# Shaping an antibody interface against the SMARCAL1 HARP domain

A protein surface that mixes charged and aromatic side chains poses a double problem. A binder gains by covering nonpolar atoms, but pays for every charge it takes out of water without offering a partner. Here the target is the HARP domain of rat SWI/SNF-related matrix-associated actin-dependent regulator of chromatin subfamily A-like protein 1 (SMARCAL1), and the binder is an antibody Fv.

Target sequence: KASCLRGMCLRTGDRFRVKIGYNKELIEVFKSLPSRRYDSFTKTWDFSMSDYRALMKAVERLSTVSLQPLE

Starting design: VH: QVQLVQSGAEVKKPGSSVKVSCKASGGTLYTYSVHWVRQAPGQGLEWMGEILREMDYDDYNQRFKGRVTITADESTSTAYMELSSLRSEDTAVYYCARVARLYRDELQLIWGQGTLVTVSS VL: DIVMTQTPLSLSVTPGQPASISCRSSQSLLGEDDEYLLHWYLQKPGQSPQLLIYEASNRFSGVPDRFSGSGSGTDFTLKISRVEAEDVGVYYCMQEVEIPYTFGQGTKLEIK

The two are predicted to dock like this:
Amino acid sequence: KASCLRGMCLRTGDRFRVKIGYNKELIEVFKSLPSRRYDSFTKTWDFSMSDYRALMKAVERLSTVSLQPLE
Amino acid sequence: QVQLVQSGAEVKKPGSSVKVSCKASGGTLYTYSVHWVRQAPGQGLEWMGEILREMDYDDYNQRFKGRVTITADESTSTAYMELSSLRSEDTAVYYCARVARLYRDELQLIWGQGTLVTVSS
Amino acid sequence: DIVMTQTPLSLSVTPGQPASISCRSSQSLLGEDDEYLLHWYLQKPGQSPQLLIYEASNRFSGVPDRFSGSGSGTDFTLKISRVEAEDVGVYYCMQEVEIPYTFGQGTKLEIK
Repeated sequence: KASCLRGMCLRTGDRFRVKIGYNKELIEVFKSLPSRRYDSFTKTWDFSMSDYRALMKAVERLSTVSLQPLE
Repeated sequence: QVQLVQSGAEVKKPGSSVKVSCKASGGTLYTYSVHWVRQAPGQGLEWMGEILREMDYDDYNQRFKGRVTITADESTSTAYMELSSLRSEDTAVYYCARVARLYRDELQLIWGQGTLVTVSS
Repeated sequence: DIVMTQTPLSLSVTPGQPASISCRSSQSLLGEDDEYLLHWYLQKPGQSPQLLIYEASNRFSGVPDRFSGSGSGTDFTLKISRVEAEDVGVYYCMQEVEIPYTFGQGTKLEIK
């Protein structure tokens, strides 16, 4: 099986939260998005839905990460 | 209100293990980060590790990685910290703490009452 | 590991007078979202620790406004504008930038 960090997105109103383990390349993607927020107490990142397409497209380029799209 | 209730004090021999429980009374632990922190007599605080079941996340202070295991049982709303191969320097009060941010501006933090573990021959 | 150094280690204060505690870190505590992940705790005698200040300058719910935090980079300060008898205990700074999370060695505050 491919060694790939897997995660998912969860929508919360006009924002979405990413549930995934740590990956350095992915964190750089998160930092590149203007609506990024990180909560160190819950260890989660969330973004405006306006950044959703950009995030998913950038993650698609990462061979070590797979992010299940919003339902 | 939610309280974290820890198991009672224990006296252990060197080389044995201890498992301290931390039960959320009137609430859950699933959506919260649960930390374990210890304090040797007359000394400061030492972070041991954390677990967050909702994110399938745990992490440990490398000082303890080979000896500490942190788990949680959602059905009983109880977290556990197990420390193996006990030594006299492991004598300490062990605390659990539950933390979350329910809304972007509101932080919640609750501590358990502490559990004294004494390791002596 | 990030080393957290507190000064002074002991402080004896006349009620009503100010107090100031310094915490210095061995590296920047600037987190991912441009917040300083530096927290202040008070442990009163016989009690569990309690949070006072989070992310350098934010007062936790229920904490009196005589407590304030400031600082940036590697240098942080907790101030108590007018010390009261209930403020007795040991104050710890803590970093949450990088595991293992680490505490300062503590500052014991006593009333003269």

Nothing here was measured; all structures and outcomes are computed predictions. Binder residues carry H: or L: for the heavy or light chain and are numbered sequentially along each, while target residues have no prefix. Each step modifies the reference, the best design so far.

## Step 1: H:Y57D, H:R101Y, L:D33E and L:E98Q

These substitutions alter charge or size in CDRs H2, H3, L1 and L3. The starting design cannot be placed reliably on the target, so the original contacts are unknown. The set is likely a setback. Its placement is also uncertain, leaving no structural explanation, and the start remains the reference.

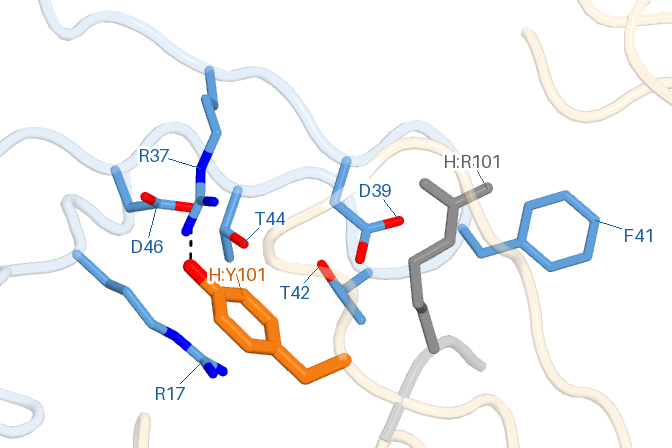
H:R101Y, with the old side chain gray, the new one orange, and target residues including Arg37, Asp39 and Phe41 blue. Dashes in these pictures mark polar contacts in a single prediction; some don't hold up in repeat predictions, and the text doesn't count them.

## Step 2: H:R101Y and L:E96M

Two charged residues in CDRs H3 and L3, with no known contacts, become neutral. When binding is modelled, the pair helps, and it enters the reference.

A defined complex now appears. H:Tyr101 makes a backbone hydrogen bond to Asp39, L:Met96 makes one to Lys43, and both lie against Phe41. Covering that ring plausibly helps, though neither substitution can be credited alone.

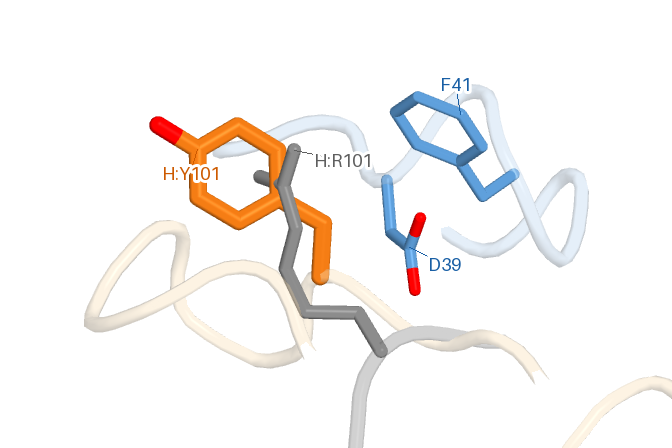
H:R101Y beside target Asp39 and Phe41.

## Step 3: H:Y103K

H:Tyr103 in CDR-H3 rests against Arg15, Arg37 and Asp46, with a backbone hydrogen bond to Arg37. With lysine there, predicted binding comes out about equal to that of the reference, which is retained.

The lysine finds no lasting partner, while H:Met55 reaches Arg17. The tyrosine's contacts apparently add little or are readily offset.

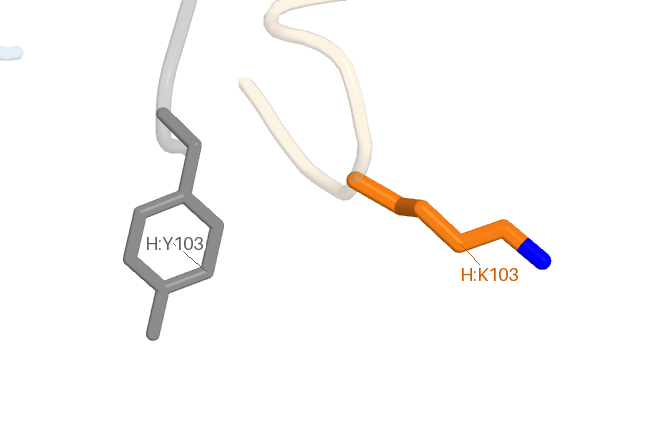
H:Y103K, with the old binder laid onto the new pose and no target residue near enough to draw.

## Step 4: H:M55Q

H:Met55 in CDR-H2 lies across the strand residues Met8, Leu10 and Lys19. Swapped into the reference, glutamine impairs predicted binding and is dropped.

The binder no longer has a dependable placement. Glutamine resembles methionine in length, but its amide is costly to desolvate, which suggests that this patch prefers a nonpolar partner.

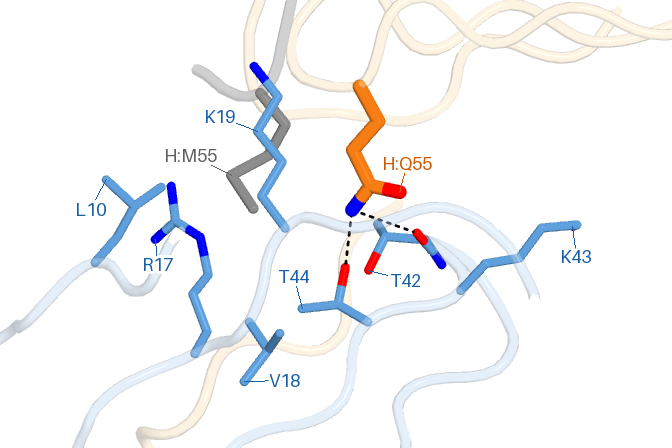
H:M55Q amid target residues including Leu10, Arg17 and Lys19.

## Step 5: H:E54I and H:R104F

H:Glu54 in CDR-H2 touches Leu10 and forms a salt bridge with Arg17, while H:Arg104 in CDR-H3 hydrogen-bonds to the Tyr38 backbone. Owing to the two hydrophobic replacements, the modelled complex probably weakens, and neither is kept.

Isoleucine still meets Leu10, but both polar links disappear and phenylalanine makes no stable contact. Added packing elsewhere seems insufficient to repay the loss.

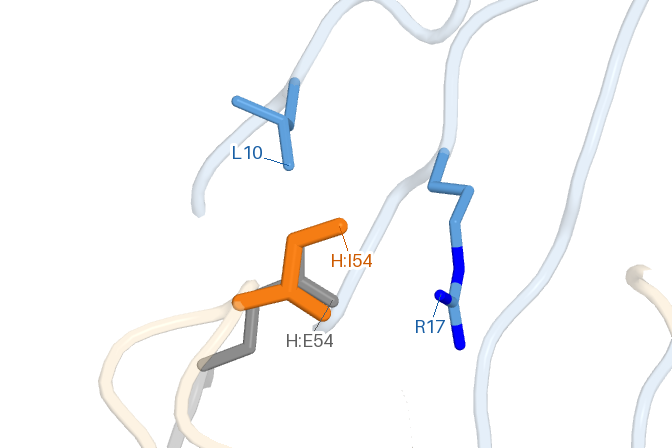
H:E54I beside target Leu10 and Arg17.

## Step 6: H:A100G, H:Y101S, H:E106N and L:M96E

In CDR-H3, H:Ala100 grazes Asp39 and Thr42, and H:Glu106 has no regular partner. H:Tyr101 and L:Met96 flank Phe41 and bond to Asp39 and Lys43, respectively. Carrying all four substitutions, the binder is predicted to bind like the reference, which stands.

H:Ser101 hydrogen-bonds to Asp39, and L:Glu96 pairs with Lys43. These polar links, with extra CDR-H2 packing, may compensate for reduced coverage of Phe41.

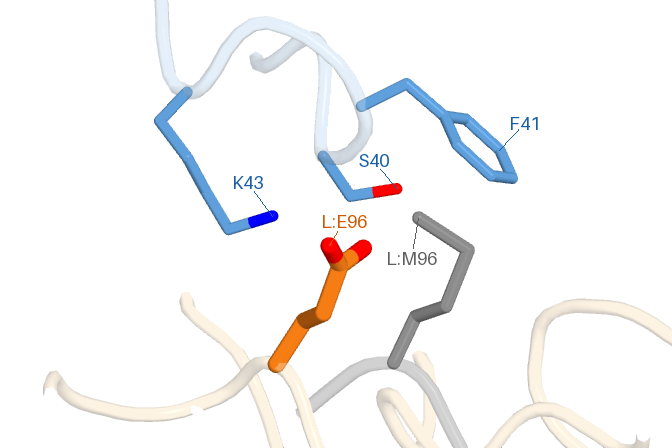
L:M96E near target Ser40, Phe41 and Lys43.

## Step 7: H:S33A

H:Ser33 in CDR-H1 only brushes the loop residues Phe41 and Thr42. Removing its hydroxyl is likely a large improvement, and alanine joins the reference.

Alanine touches the loop just as lightly, so local contacts do not explain the gain. Elsewhere, H:Glu50 forms a salt bridge with Lys43 and H:Glu54 gains a backbone hydrogen bond to Lys19, while packing on Leu10 is lost. Perhaps shedding a poorly satisfied hydroxyl lets the interface settle differently.

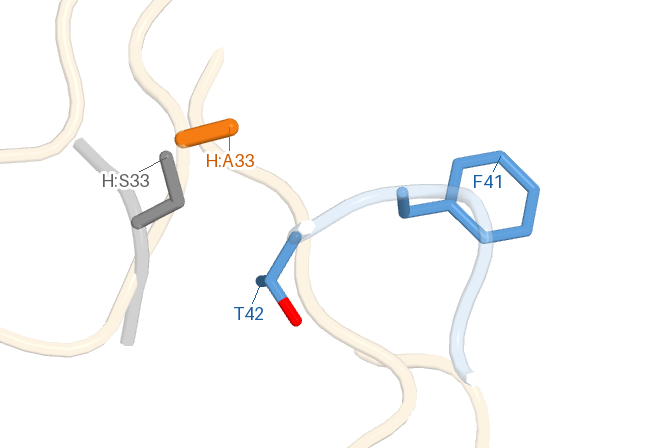
H:S33A beside target Phe41 and Thr42.

## Step 8: L:D33V

L:Asp33 in CDR-L1 sits against Tyr38. Evaluated computationally, valine at this position hurts binding, so aspartate stays.

Valine reaches both Tyr38 and Trp45, yet heavy-chain contacts rearrange and the bridge from H:Glu50 to Lys43 is lost. The extra hydrophobic contact may be worth less than the acidic group and the arrangement it supports.

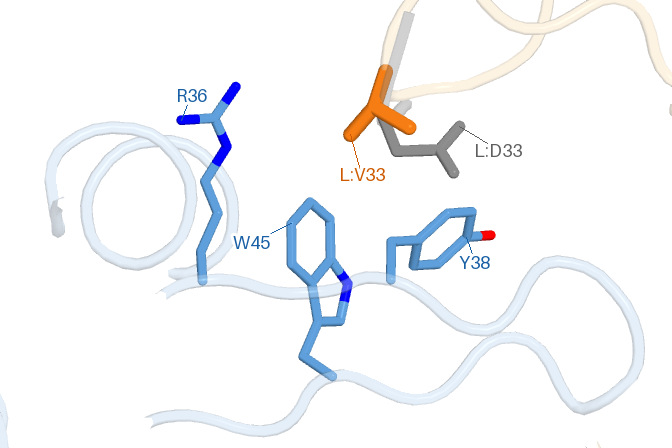
L:D33V near target Arg36, Tyr38 and Trp45.

## Step 9: H:Y57D, H:A100G, H:Y103P and L:E32P

H:Tyr57 leans on Lys43, and H:Ala100 skims the Phe41 loop. H:Tyr103 contacts Thr12, Arg15, Arg17, Arg37 and Asp46. In CDR-L1, L:Glu32 pairs with Lys31 and touches Tyr38 and Trp45. With the four substitutions, predicted binding comes out stronger, and all are carried forward.

The binder shifts. H:Asp57 forms a salt bridge with Lys19, and L:Pro32 nestles against Ile27, Tyr38 and Trp45. H:Gly100 remains at the margin, and H:Pro103 has no persistent contact. The new charge pair and proline's nonpolar ring could both contribute, but their effects cannot be separated from the rest.

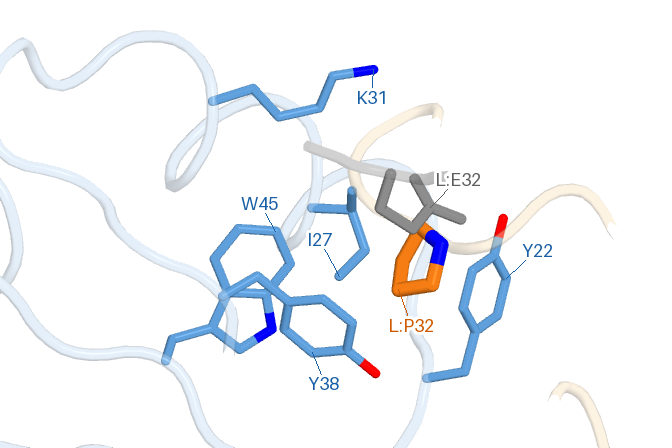
L:E32P among target residues including Ile27, Tyr38 and Trp45.

## Step 10: L:D33E

L:Asp33 now lies against Arg36, Tyr38 and Trp45, forming a salt bridge with Arg36. Introduced into the reference, glutamate slightly boosts predicted binding and is adopted.

It keeps those contacts, and neighbouring L:Pro32 gains a backbone hydrogen bond to the helix residue Lys31. The extra methylene may let the loop adjust without breaking the charge pair.

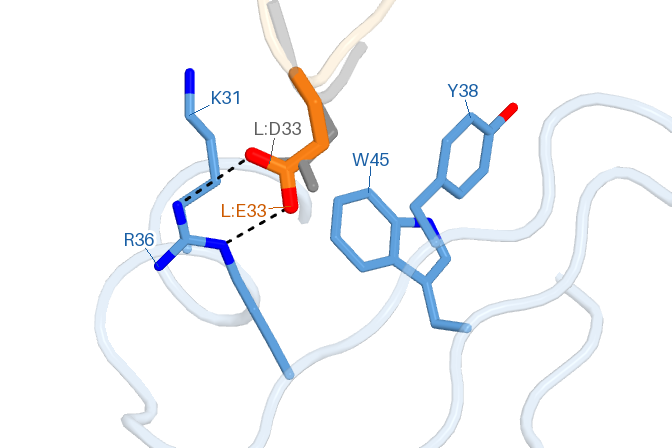
L:D33E near target Lys31, Arg36, Tyr38 and Trp45.

## Step 11: H:L52F, H:M55A, H:Y101F and H:L102G

In CDR-H2, H:Leu52 lightly touches Arg17, Thr42 and Thr44, while H:Met55 spans Met8, Leu10, Arg17, Val18 and Lys19. In CDR-H3, H:Tyr101 meets Asp39 and Phe41, and H:Leu102 meets Arg17 and Asp46. Owing to these substitutions, the complex is expected to weaken, and the reference is unchanged.

H:Phe52 packs against both threonines, and H:Phe101 preserves the tyrosine's contacts. However, H:Ala55 reaches only Lys19 and H:Gly102 loses its hold, making the two truncations the likeliest causes.

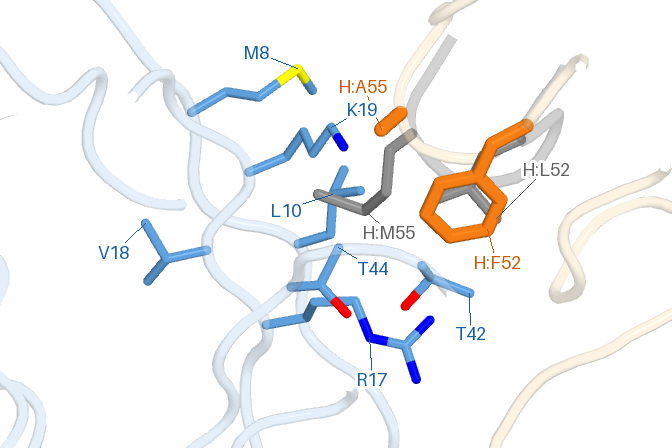
H:M55A and H:L52F near target residues including Leu10, Lys19, Thr42 and Thr44.

## Step 12: L:H39F

L:His39 in CDR-L1 rests against Phe41. Carrying phenylalanine instead, the binder is predicted to bind worse, so histidine remains.

The new ring still meets Phe41, but H:Tyr101 loses contact with that residue, L:Leu37 with Ser40 and H:Leu102 with Asp46. A larger ring without hydrogen-bonding groups may disturb the surrounding fit.

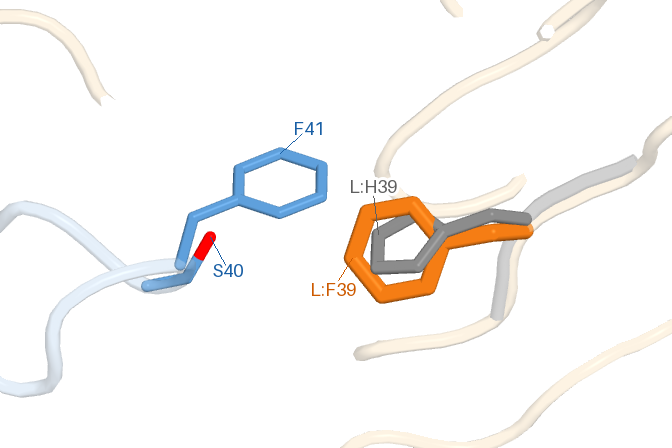
L:H39F beside target Ser40 and Phe41.

## Step 13: H:V99T and H:Y101S

Both CDR-H3 residues contact Phe41, and H:Tyr101 also engages Asp39. The pair of substitutions is likely a wash and is not retained.

Threonine, shaped like valine, maintains the Phe41 contact. Serine gives up that ring but keeps the backbone bond to Asp39 and adds another hydrogen bond to it, plausibly an even trade.

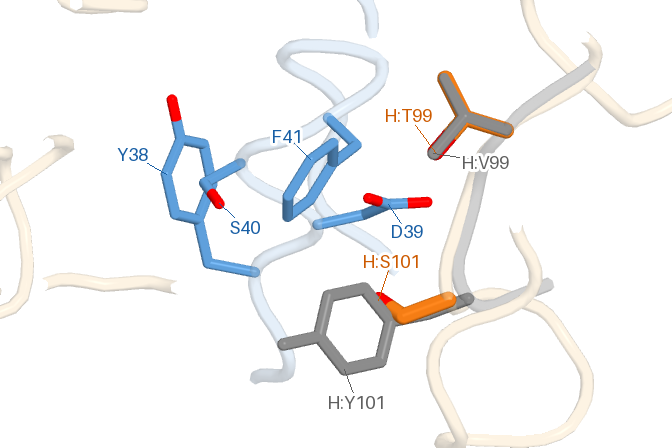
H:Y101S and H:V99T beside target Tyr38, Asp39, Ser40 and Phe41.

## Step 14: H:T31S, H:Y101R, L:V97L and L:I99V

H:Thr31 in CDR-H1 makes a backbone hydrogen bond to Arg17, and H:Tyr101 contacts Asp39 and Phe41. In CDR-L3, L:Val97 scarcely reaches Lys43 and L:Ile99 has no consistent partner. When modelled, the set neither helps nor hurts binding, and the reference holds.

H:Ser31 and H:Arg101 retain the backbone bonds to Arg17 and Asp39, which may explain the tolerance. L:Leu97 adds one to Lys43, while salt bridges to Arg37 and Lys31 are lost elsewhere.

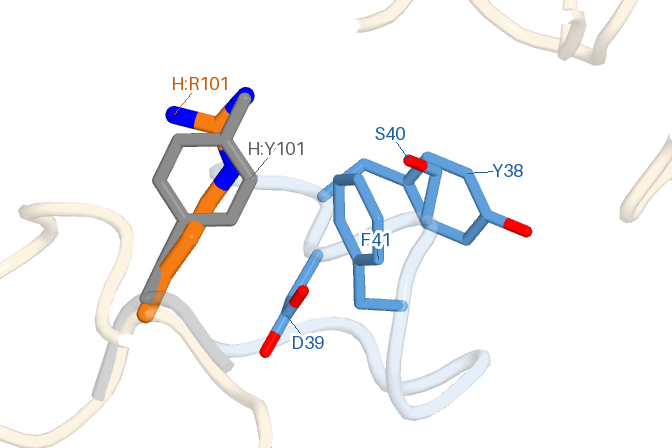
H:Y101R beside target Tyr38, Asp39, Ser40 and Phe41.

## The combined substitutions

The best design is the reference from step 10, which is predicted to bind far better than the start and has a confidently modelled interface. It carries H:S33A, H:Y57D, H:A100G, H:R101Y, H:Y103P, L:E32P, L:D33E and L:E96M.

Final design: VH: QVQLVQSGAEVKKPGSSVKVSCKASGGTLYTYAVHWVRQAPGQGLEWMGEILREMDDDDYNQRFKGRVTITADESTSTAYMELSSLRSEDTAVYYCARVGYLPRDELQLIWGQGTLVTVSS VL: DIVMTQTPLSLSVTPGQPASISCRSSQSLLGPEDEYLLHWYLQKPGQSPQLLIYEASNRFSGVPDRFSGSGSGTDFTLKISRVEAEDVGVYYCMQMVEIPYTFGQGTKLEIK

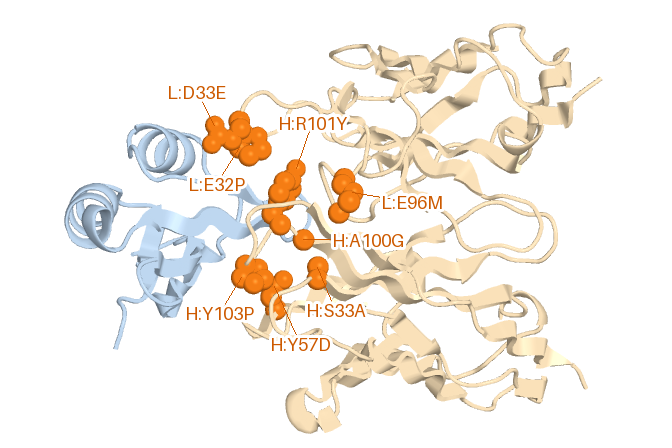
The final complex, with the target pale blue, the binder pale orange and side chains that differ from the start as orange spheres.

## What this target wants

The predictions favor a close fit around the Phe41 loop, supplied by H:Val99, H:Tyr101, H:Leu107, L:His39, L:Tyr54 and L:Met96. The clearest single preference is alanine over serine at H:33. H:101 is more permissive: designs with serine or arginine, alongside other substitutions, hold level while still bonding to Asp39.

On either side, the favored design combines nonpolar packing with acidic partners for the target's basic residues. H:Met55 covers the strand patch around Leu10, flanked by H:Glu54 pairing with Arg17 and H:Asp57 with Lys19. L:Pro32 meets Ile27, Tyr38 and Trp45, while L:Glu33 pairs with Arg36.

The predictions argue against glutamine at H:55, valine at L:33 and phenylalanine at L:39. More tentatively, they discourage truncating H:55 and H:102 together, or replacing both H:Glu54 and H:Arg104 with hydrophobic residues.